# Mutations in a Minibinder Against a Clostridial Repeat Protein

An arginine on one helix of the target, a tetratricopeptide repeat protein from *Clostridium beijerinckii*, met both a loop and a helix of the 63-residue starting minibinder. All structures and outcomes below were computed and, however plausible, remain unverified by measurement.

Target: MNIETELIKKEIRENIRILINDKKLREAMNLIEEYAKIDSEDIEVYSMKSIVLILQDNMDEAEKIINKGLSIDAENFDLNYNLAYLYEKMGKLSYALKCYKKALENCNDEESKANIKNYIETISAEYSFADMKDRKKNSFFCETRNG

Starting binder: MSEREELVEKILARIAKEKGLSSEWFSYVLEAIRKAFESRKKSGGKNIRNYAALARAIEEEDQ

Predicted structure:
Amino acid sequence: MNIETELIKKEIRENIRILINDKKLREAMNLIEEYAKIDSEDIEVYSMKSIVLILQDNMDEAEKIINKGLSIDAENFDLNYNLAYLYEKMGKLSYALKCYKKALENCNDEESKANIKNYIETISAEYSFADMKDRKKNSFFCETRNG
Amino acid sequence: MSEREELVEKILARIAKEKGLSSEWFSYVLEAIRKAFESRKKSGGKNIRNYAALARAIEEEDQ
């Protein structure tokens, strides 16, 4: 009976969210790691790990984890959303825009759509001013980057 | 028993020992999970599903 396994996974994910909300980030990571032992292919593990790492200000590791998840499913909504937030926090606004647009294409939920559209509008205004000031050349790819 | 209830009782005794889960044991552990969830739900309040949205809300709270 698969019902118990799915229910257990749901409950554990709720516990992880509560730990994150309470800023118990190390404990959240430990629970994520134990959760991954019952489903090593659950792509949501990458989403959960990466957000914990972002909150710990470990941006390089968060990017690595997100990109690993995207190598499995490049269209994943949560991972593209997380990547957009990561780039936004790093001040990489053109990268953030591409990732938000990608997340929006795969968004199934009206509240998230509205939020992402607002982020895109706000960041687009900031990017235009920053781009003019710095005159930077941005060659970037939401899912893959080599410099 | 802390550290998130012993990593949710070592993830329910390794999925009830690969399916050996009795309904009594399952009910008991589920109640423990539920109690912790309800306690946090009373104090947490946000119930944000998207992880990026949750992180943003947490960081805005620090303002």

The binder's first two helices lay against the target's N-terminal region, while its third ran past that arginine, Arg17, toward target Tyr81 and Tyr85. Each design mutated the incumbent, the best binder up to that point, and was compared with it.

## Asn50→Glu

For predicted binding, Asn50→Glu was very harmful. In the loop before helix 3, the asparagine had rested on target Tyr81 and hydrogen-bonded to target Ser112. Glutamate, perhaps too long for this niche, held no stable contact. The pose shifted, and binder Arg49 lost target Glu14 and Arg17.

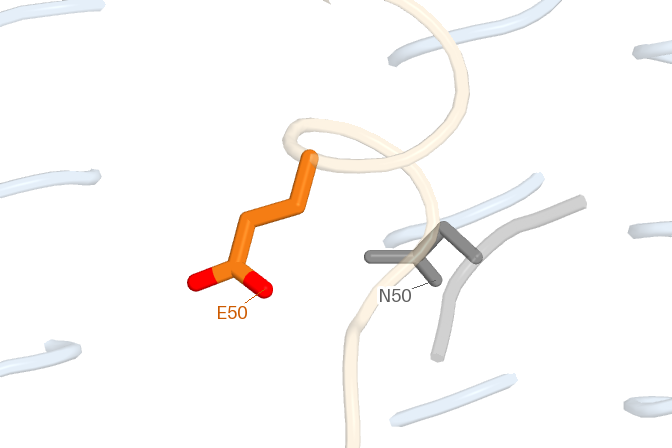
Asn50→Glu, with the old binder overlaid on the new pose; old side chains are gray, new ones orange and target residues blue, though none is near enough to appear here. These views use one predicted model apiece and draw its polar contacts as dashes; a bond that most other predictions lack is treated as absent in the text.

## Asn50→Asp

The Asn50→Asp mutant looked like an improvement in the model and became the incumbent. Aspartate kept target Tyr81 and Ser112 and added packing on target Phe77, despite the like charge of target Asp78 nearby. Since glutamate carries the same charge, the shorter reach probably mattered.

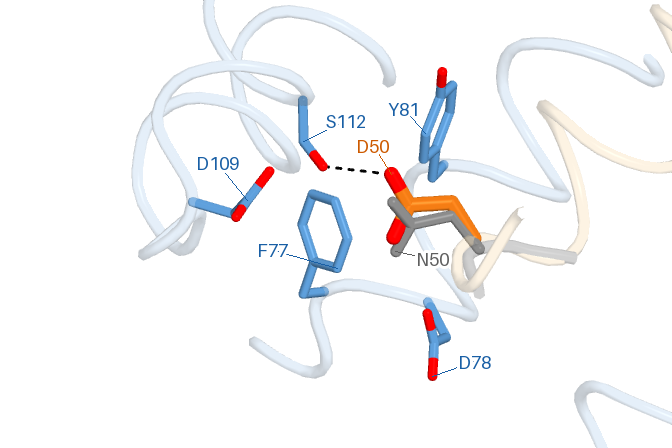
Asn50→Asp beside target Phe77, Asp78, Tyr81 and Ser112.

## Tyr51→Phe

The computed affinity of the Tyr51→Phe variant came out about even with the incumbent's. This helix 3 residue lost its hydrogen bonds to target Arg17 and Glu44, but still packed on target Arg17, Met48 and Ile51 and gained Ile20. The hydroxyl appeared dispensable, though the mutation was not retained.

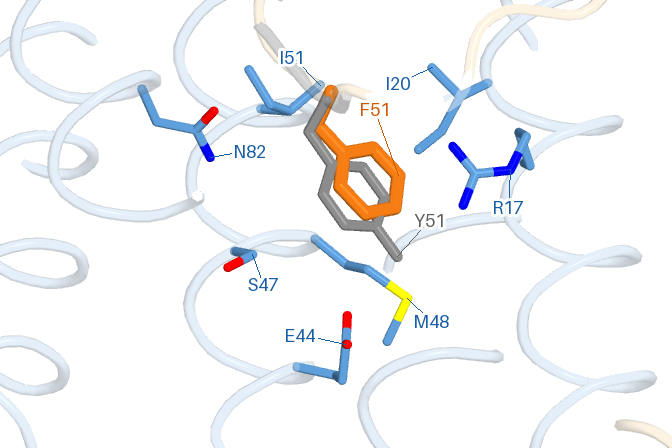
Tyr51→Phe among target Arg17, Ile20, Glu44, Met48 and Ile51.

## Leu7→Ile/Arg40→Gly

The binder bearing Leu7→Ile/Arg40→Gly was predicted to hold the target about as well as the incumbent, which stayed. In a different pose, position 7 in helix 1 left target Asn30, Leu31 and Glu34, and position 40 in helix 2 lost its salt bridge to target Glu11. The contacts did not explain why these losses cost so little.

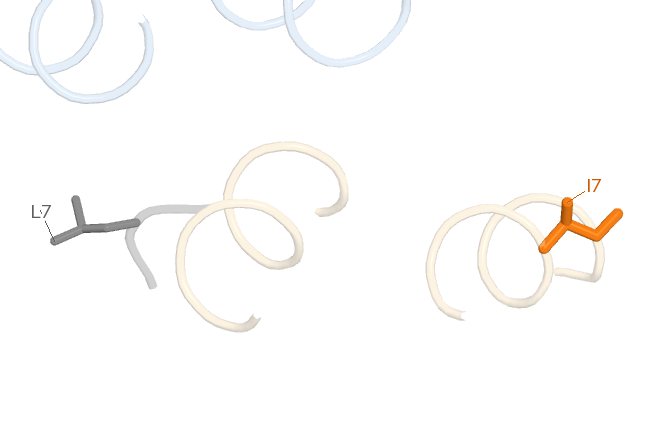
Leu7→Ile, with the old binder overlaid on the new pose and no target residue near enough to draw.

## Ala36→Glu/Phe37→Met/Gly45→Glu

With Ala36→Glu/Phe37→Met/Gly45→Glu, the binder was expected to bind less avidly. In helix 2, Glu36 brought a like charge near target Glu11, and Met37 gave up the phenylalanine's packing on target Asn15 and Ile18. Loop position 45 still only grazed target Asn21. Repulsion or lost packing could have been responsible.

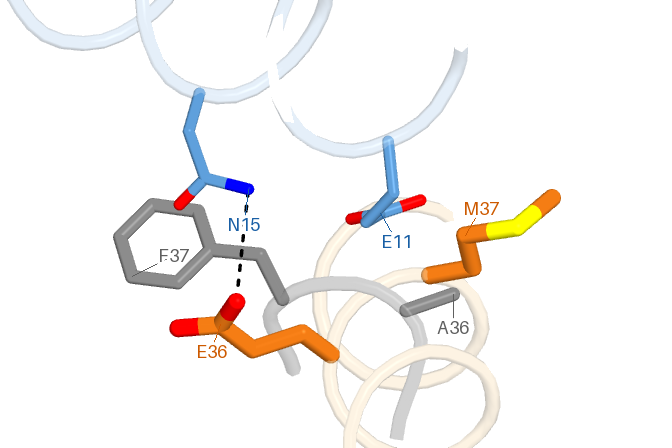
Phe37→Met and Ala36→Glu near target Glu11 and Asn15, with the old binder overlaid on the new pose.

## Glu3→Asn/Ala52→Leu/Ala55→Gln

Glu3→Asn/Ala52→Leu/Ala55→Gln was severely detrimental to modelled binding. In helix 3, Ala52 had sat against target Tyr81 and Asn82, and Ala55 against target Ile51, Leu55 and Tyr85. In the new pose, Leu52 reached only target Tyr85 and Gln55 bonded to the backbone of target Asn21. The larger side chains may not have fitted, although position 3 in helix 1 also lost its contacts, including a salt bridge to target Arg26.

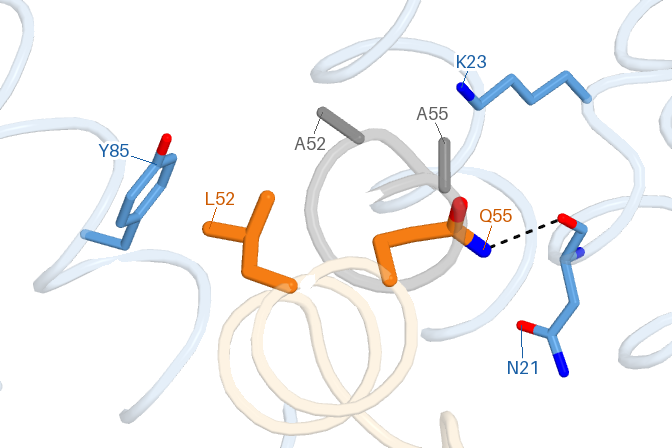
Ala55→Gln and Ala52→Leu near target Asn21, Lys23 and Tyr85, with the old binder overlaid on the new pose.

## Lys19→Gln/Asp50→Trp/Ala52→Phe

The Lys19→Gln/Asp50→Trp/Ala52→Phe mutant looked like a long step backward in the prediction. Trp50 abandoned target Phe77, Tyr81 and Ser112 for Arg17, while Phe52 traded target Tyr81 and Asn82 for Phe77. Lys19, in helix 1, had had little contact to lose, so crowding by the two rings seemed the likelier cause.

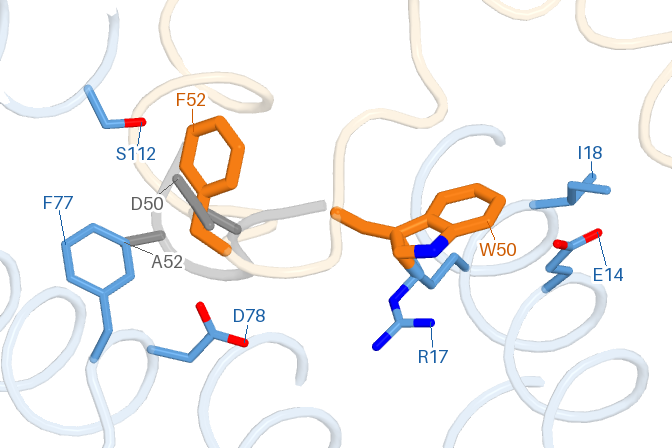
Asp50→Trp and Ala52→Phe near target Arg17, Phe77, Asp78 and Ser112, with the old binder overlaid on the new pose.

## Ser39→Tyr/Asn47→Thr

The predicted affinity of the Ser39→Tyr/Asn47→Thr variant came out ahead, making it the incumbent. Neither original residue had engaged the target steadily. Now Tyr39, in helix 2, packed on target Ile18, while Thr47, in the loop, hydrogen-bonded to target Glu14 and packed on Arg17 and Ile18. Covering that isoleucine may have helped, but the pose also shifted, moving helix 1 toward target Glu4, Ile8 and Glu11.

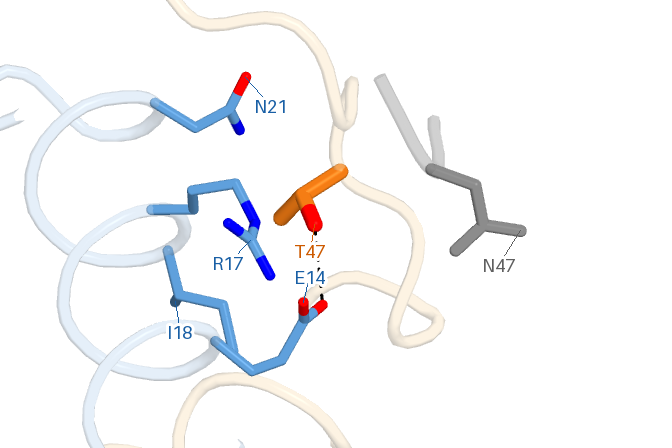
Asn47→Thr beside target Glu14, Arg17, Ile18 and Asn21.

## Tyr28→Asn/Ala36→Tyr/Arg56→Leu

The binder bearing Tyr28→Asn/Ala36→Tyr/Arg56→Leu was computed to adhere far worse than the incumbent. Arg56, in helix 3, had formed a salt bridge with target Glu88 and hydrogen bonds with target Tyr100 and Tyr119, none of which leucine could supply. In helix 2, Asn28 replaced packing on target Asn30, Leu31 and Glu34 with a hydrogen bond to Glu34, and Tyr36 gained target Ile18. The pose shifted, and either loss could have contributed.

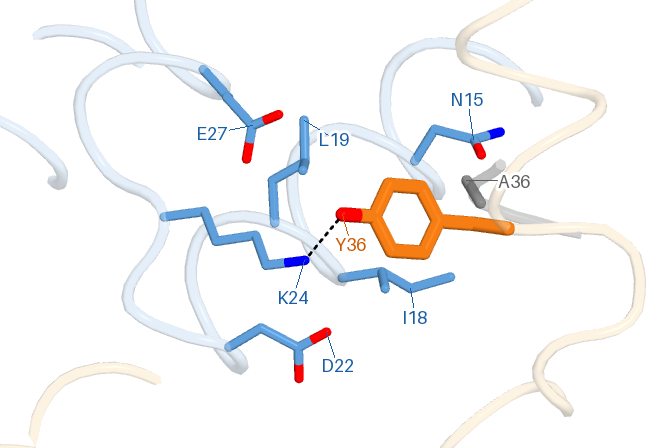
Ala36→Tyr near target Asn15, Ile18 and Leu19.

## Arg49→Tyr

With Arg49→Tyr, the binder was expected to bind much as before, and the incumbent stood. The loop arginine had by then only brushed target Arg17. Tyrosine packed on that residue and made a backbone hydrogen bond to it, without evident benefit.

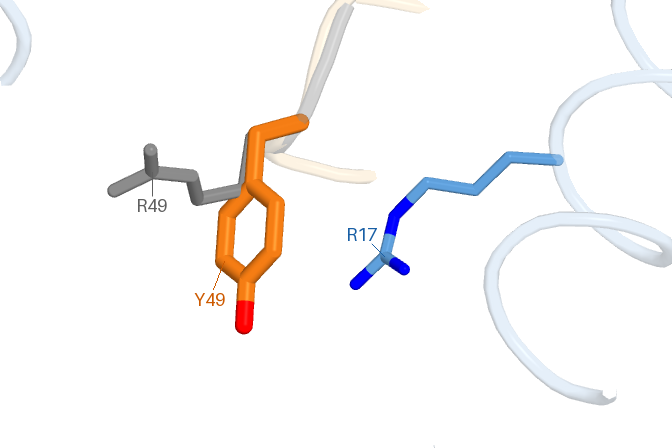
Arg49→Tyr beside target Arg17.

## Ile11→Phe/Lys19→Tyr/Glu59→Arg

For modelled binding, Ile11→Phe/Lys19→Tyr/Glu59→Arg was harmful. In helix 3, Glu59 had paired with target Lys89 and hydrogen-bonded to target Tyr85, whereas arginine turned to target Asp57 and the Ile54 backbone. In helix 1, Phe11 added target Leu7, and Tyr19 exchanged a hydrogen bond to the target Ile38 backbone for packing. The charge reversal was a plausible cause but was not tested alone.

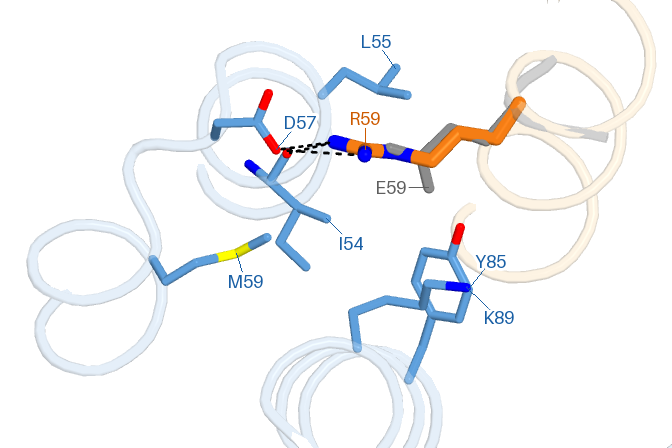
Glu59→Arg among target Ile54, Leu55, Asp57, Tyr85 and Lys89.

## Arg40→Glu

The Arg40→Glu mutant looked like a wash in the model and was set aside. Its salt bridge to target Glu11 became a like-charge approach, and its contacts with target Asn15 and Ile18 disappeared. Together with the earlier glycine, this suggested that Arg40 contributed little.

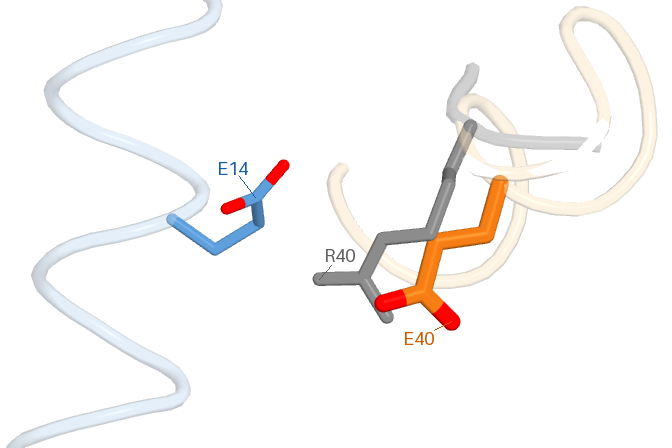
Arg40→Glu near target Glu14, with the old binder overlaid on the new pose.

## Val8→Ala/Ile15→Val/Tyr51→Trp

The computed affinity of the Val8→Ala/Ile15→Val/Tyr51→Trp variant exceeded the incumbent's, and it took over. Trp51 kept the hydrogen bond to target Glu44, lost that to Arg17, and extended its packing to target Ile16 and Ile20. The smaller helix 1 residues withdrew from target Ile8, which binder Ile33 now contacted. The broad indole may have filled its pocket better, but the three mutations could not be separated.

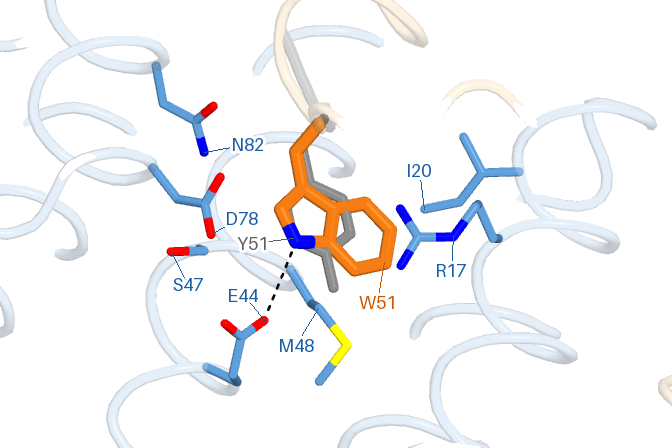
Tyr51→Trp among target Arg17, Ile20, Glu44, Met48 and Asp78.

## Lys35→Leu/Arg49→Glu

The binder bearing Lys35→Leu/Arg49→Glu was predicted to grip less well than the incumbent. Arg49 had acquired a salt bridge to target Asp109; glutamate lost it and kept only the backbone hydrogen bond to target Arg17. An acid may have been unwelcome near Asp109, although position 35 in helix 2 also lost faint contacts with target Asn15 and Ile18.

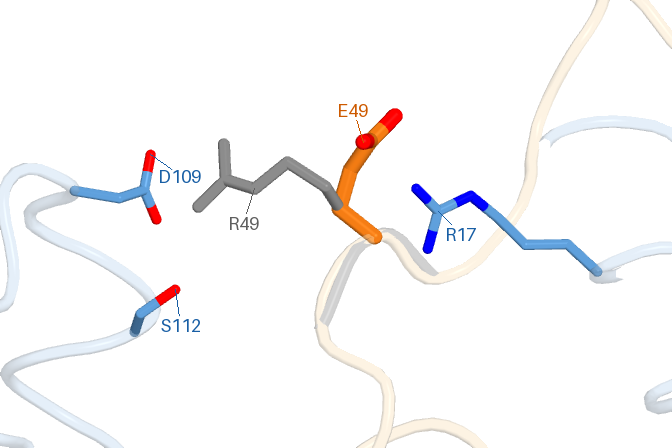
Arg49→Glu near target Arg17, Asp109 and Ser112.

## Arg14→Lys/Leu54→Lys

With Arg14→Lys/Leu54→Lys, the binder was expected to bind far less avidly. Lys14 preserved the helix 1 salt bridge to target Glu4. Leu54, in helix 3, had packed on target Arg17, Ile20 and Asn21, but lysine retained only Asn21 and the pose shifted. A positive charge probably suited this partly hydrophobic, arginine-flanked patch poorly.

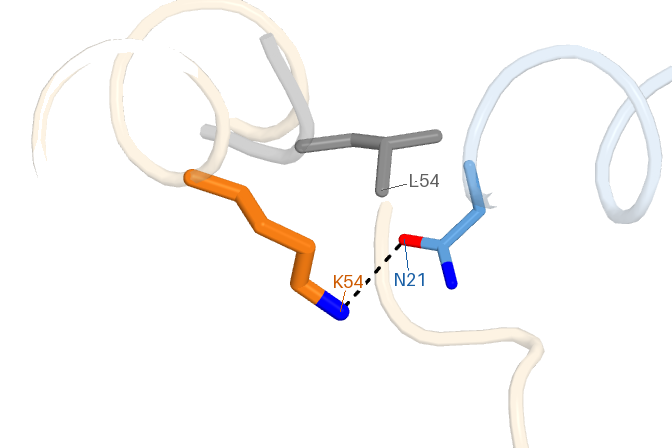
Leu54→Lys beside target Asn21, with the old binder overlaid on the new pose.

## Arg49→Lys

For predicted binding, Arg49→Lys was inconsequential, and arginine stayed. Lysine kept the backbone hydrogen bond to target Arg17 but not the salt bridge to target Asp109, implying that the bridge was dispensable.

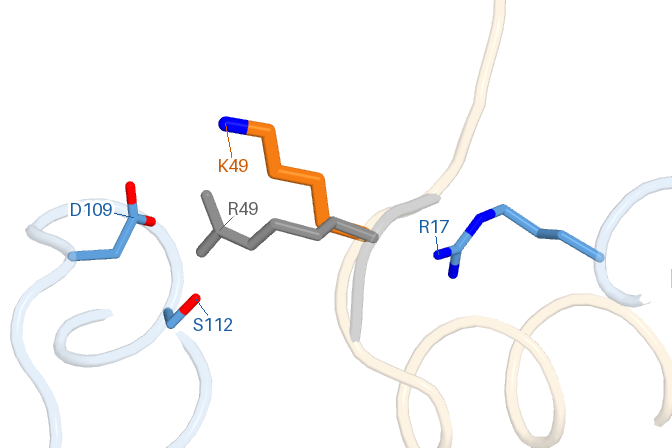
Arg49→Lys near target Arg17, Asp109 and Ser112.

## The binder and its site

The best design carried Val8→Ala/Ile15→Val/Ser39→Tyr/Asn47→Thr/Asn50→Asp/Tyr51→Trp. Its predicted binding far surpassed that of the starting binder, and its interface was modelled with confidence.

Final binder: MSEREELAEKILARVAKEKGLSSEWFSYVLEAIRKAFEYRKKSGGKTIRDWAALARAIEEEDQ

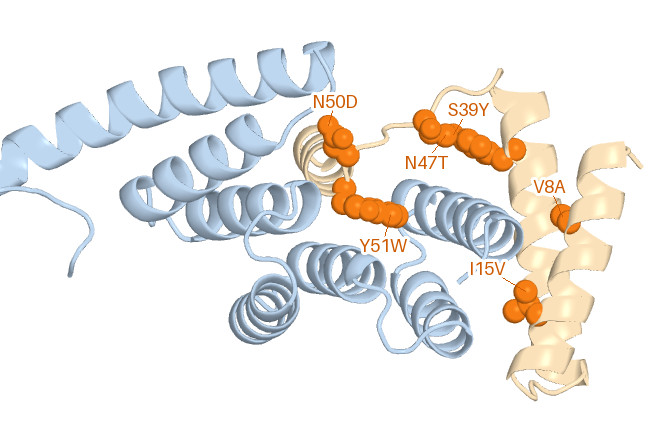
The final complex, with the target pale blue, the binder pale orange and side chains that differ from the start shown as orange spheres.

The predictions favored an interface carried by helix 3 and the preceding loop, whose contacts persisted while those of the first two helices rearranged. Binder position 50 preferred a short aspartate against target Phe77, Tyr81 and Ser112, the only gain traced to a single mutation. Position 51 suited an aromatic ring among target Arg17, Ile20, Met48 and Ile51, with tryptophan in the best design.

Combined mutations argued, less directly, for alanines at binder positions 52 and 55, leucine at 54 against target Ile20, arginine at 56 for target Glu88, and glutamate at 59 for target Lys89. Tyr39 and Thr47 arrived together, though only Tyr39, on target Ile18, remained in steady contact. Positions 40 and 49 were comparatively tolerant. The predictions disfavored a longer side chain at 50 and, more tentatively, bulk at 52 or 55, positive charge at 54 or 59, and acids at 36 or 49.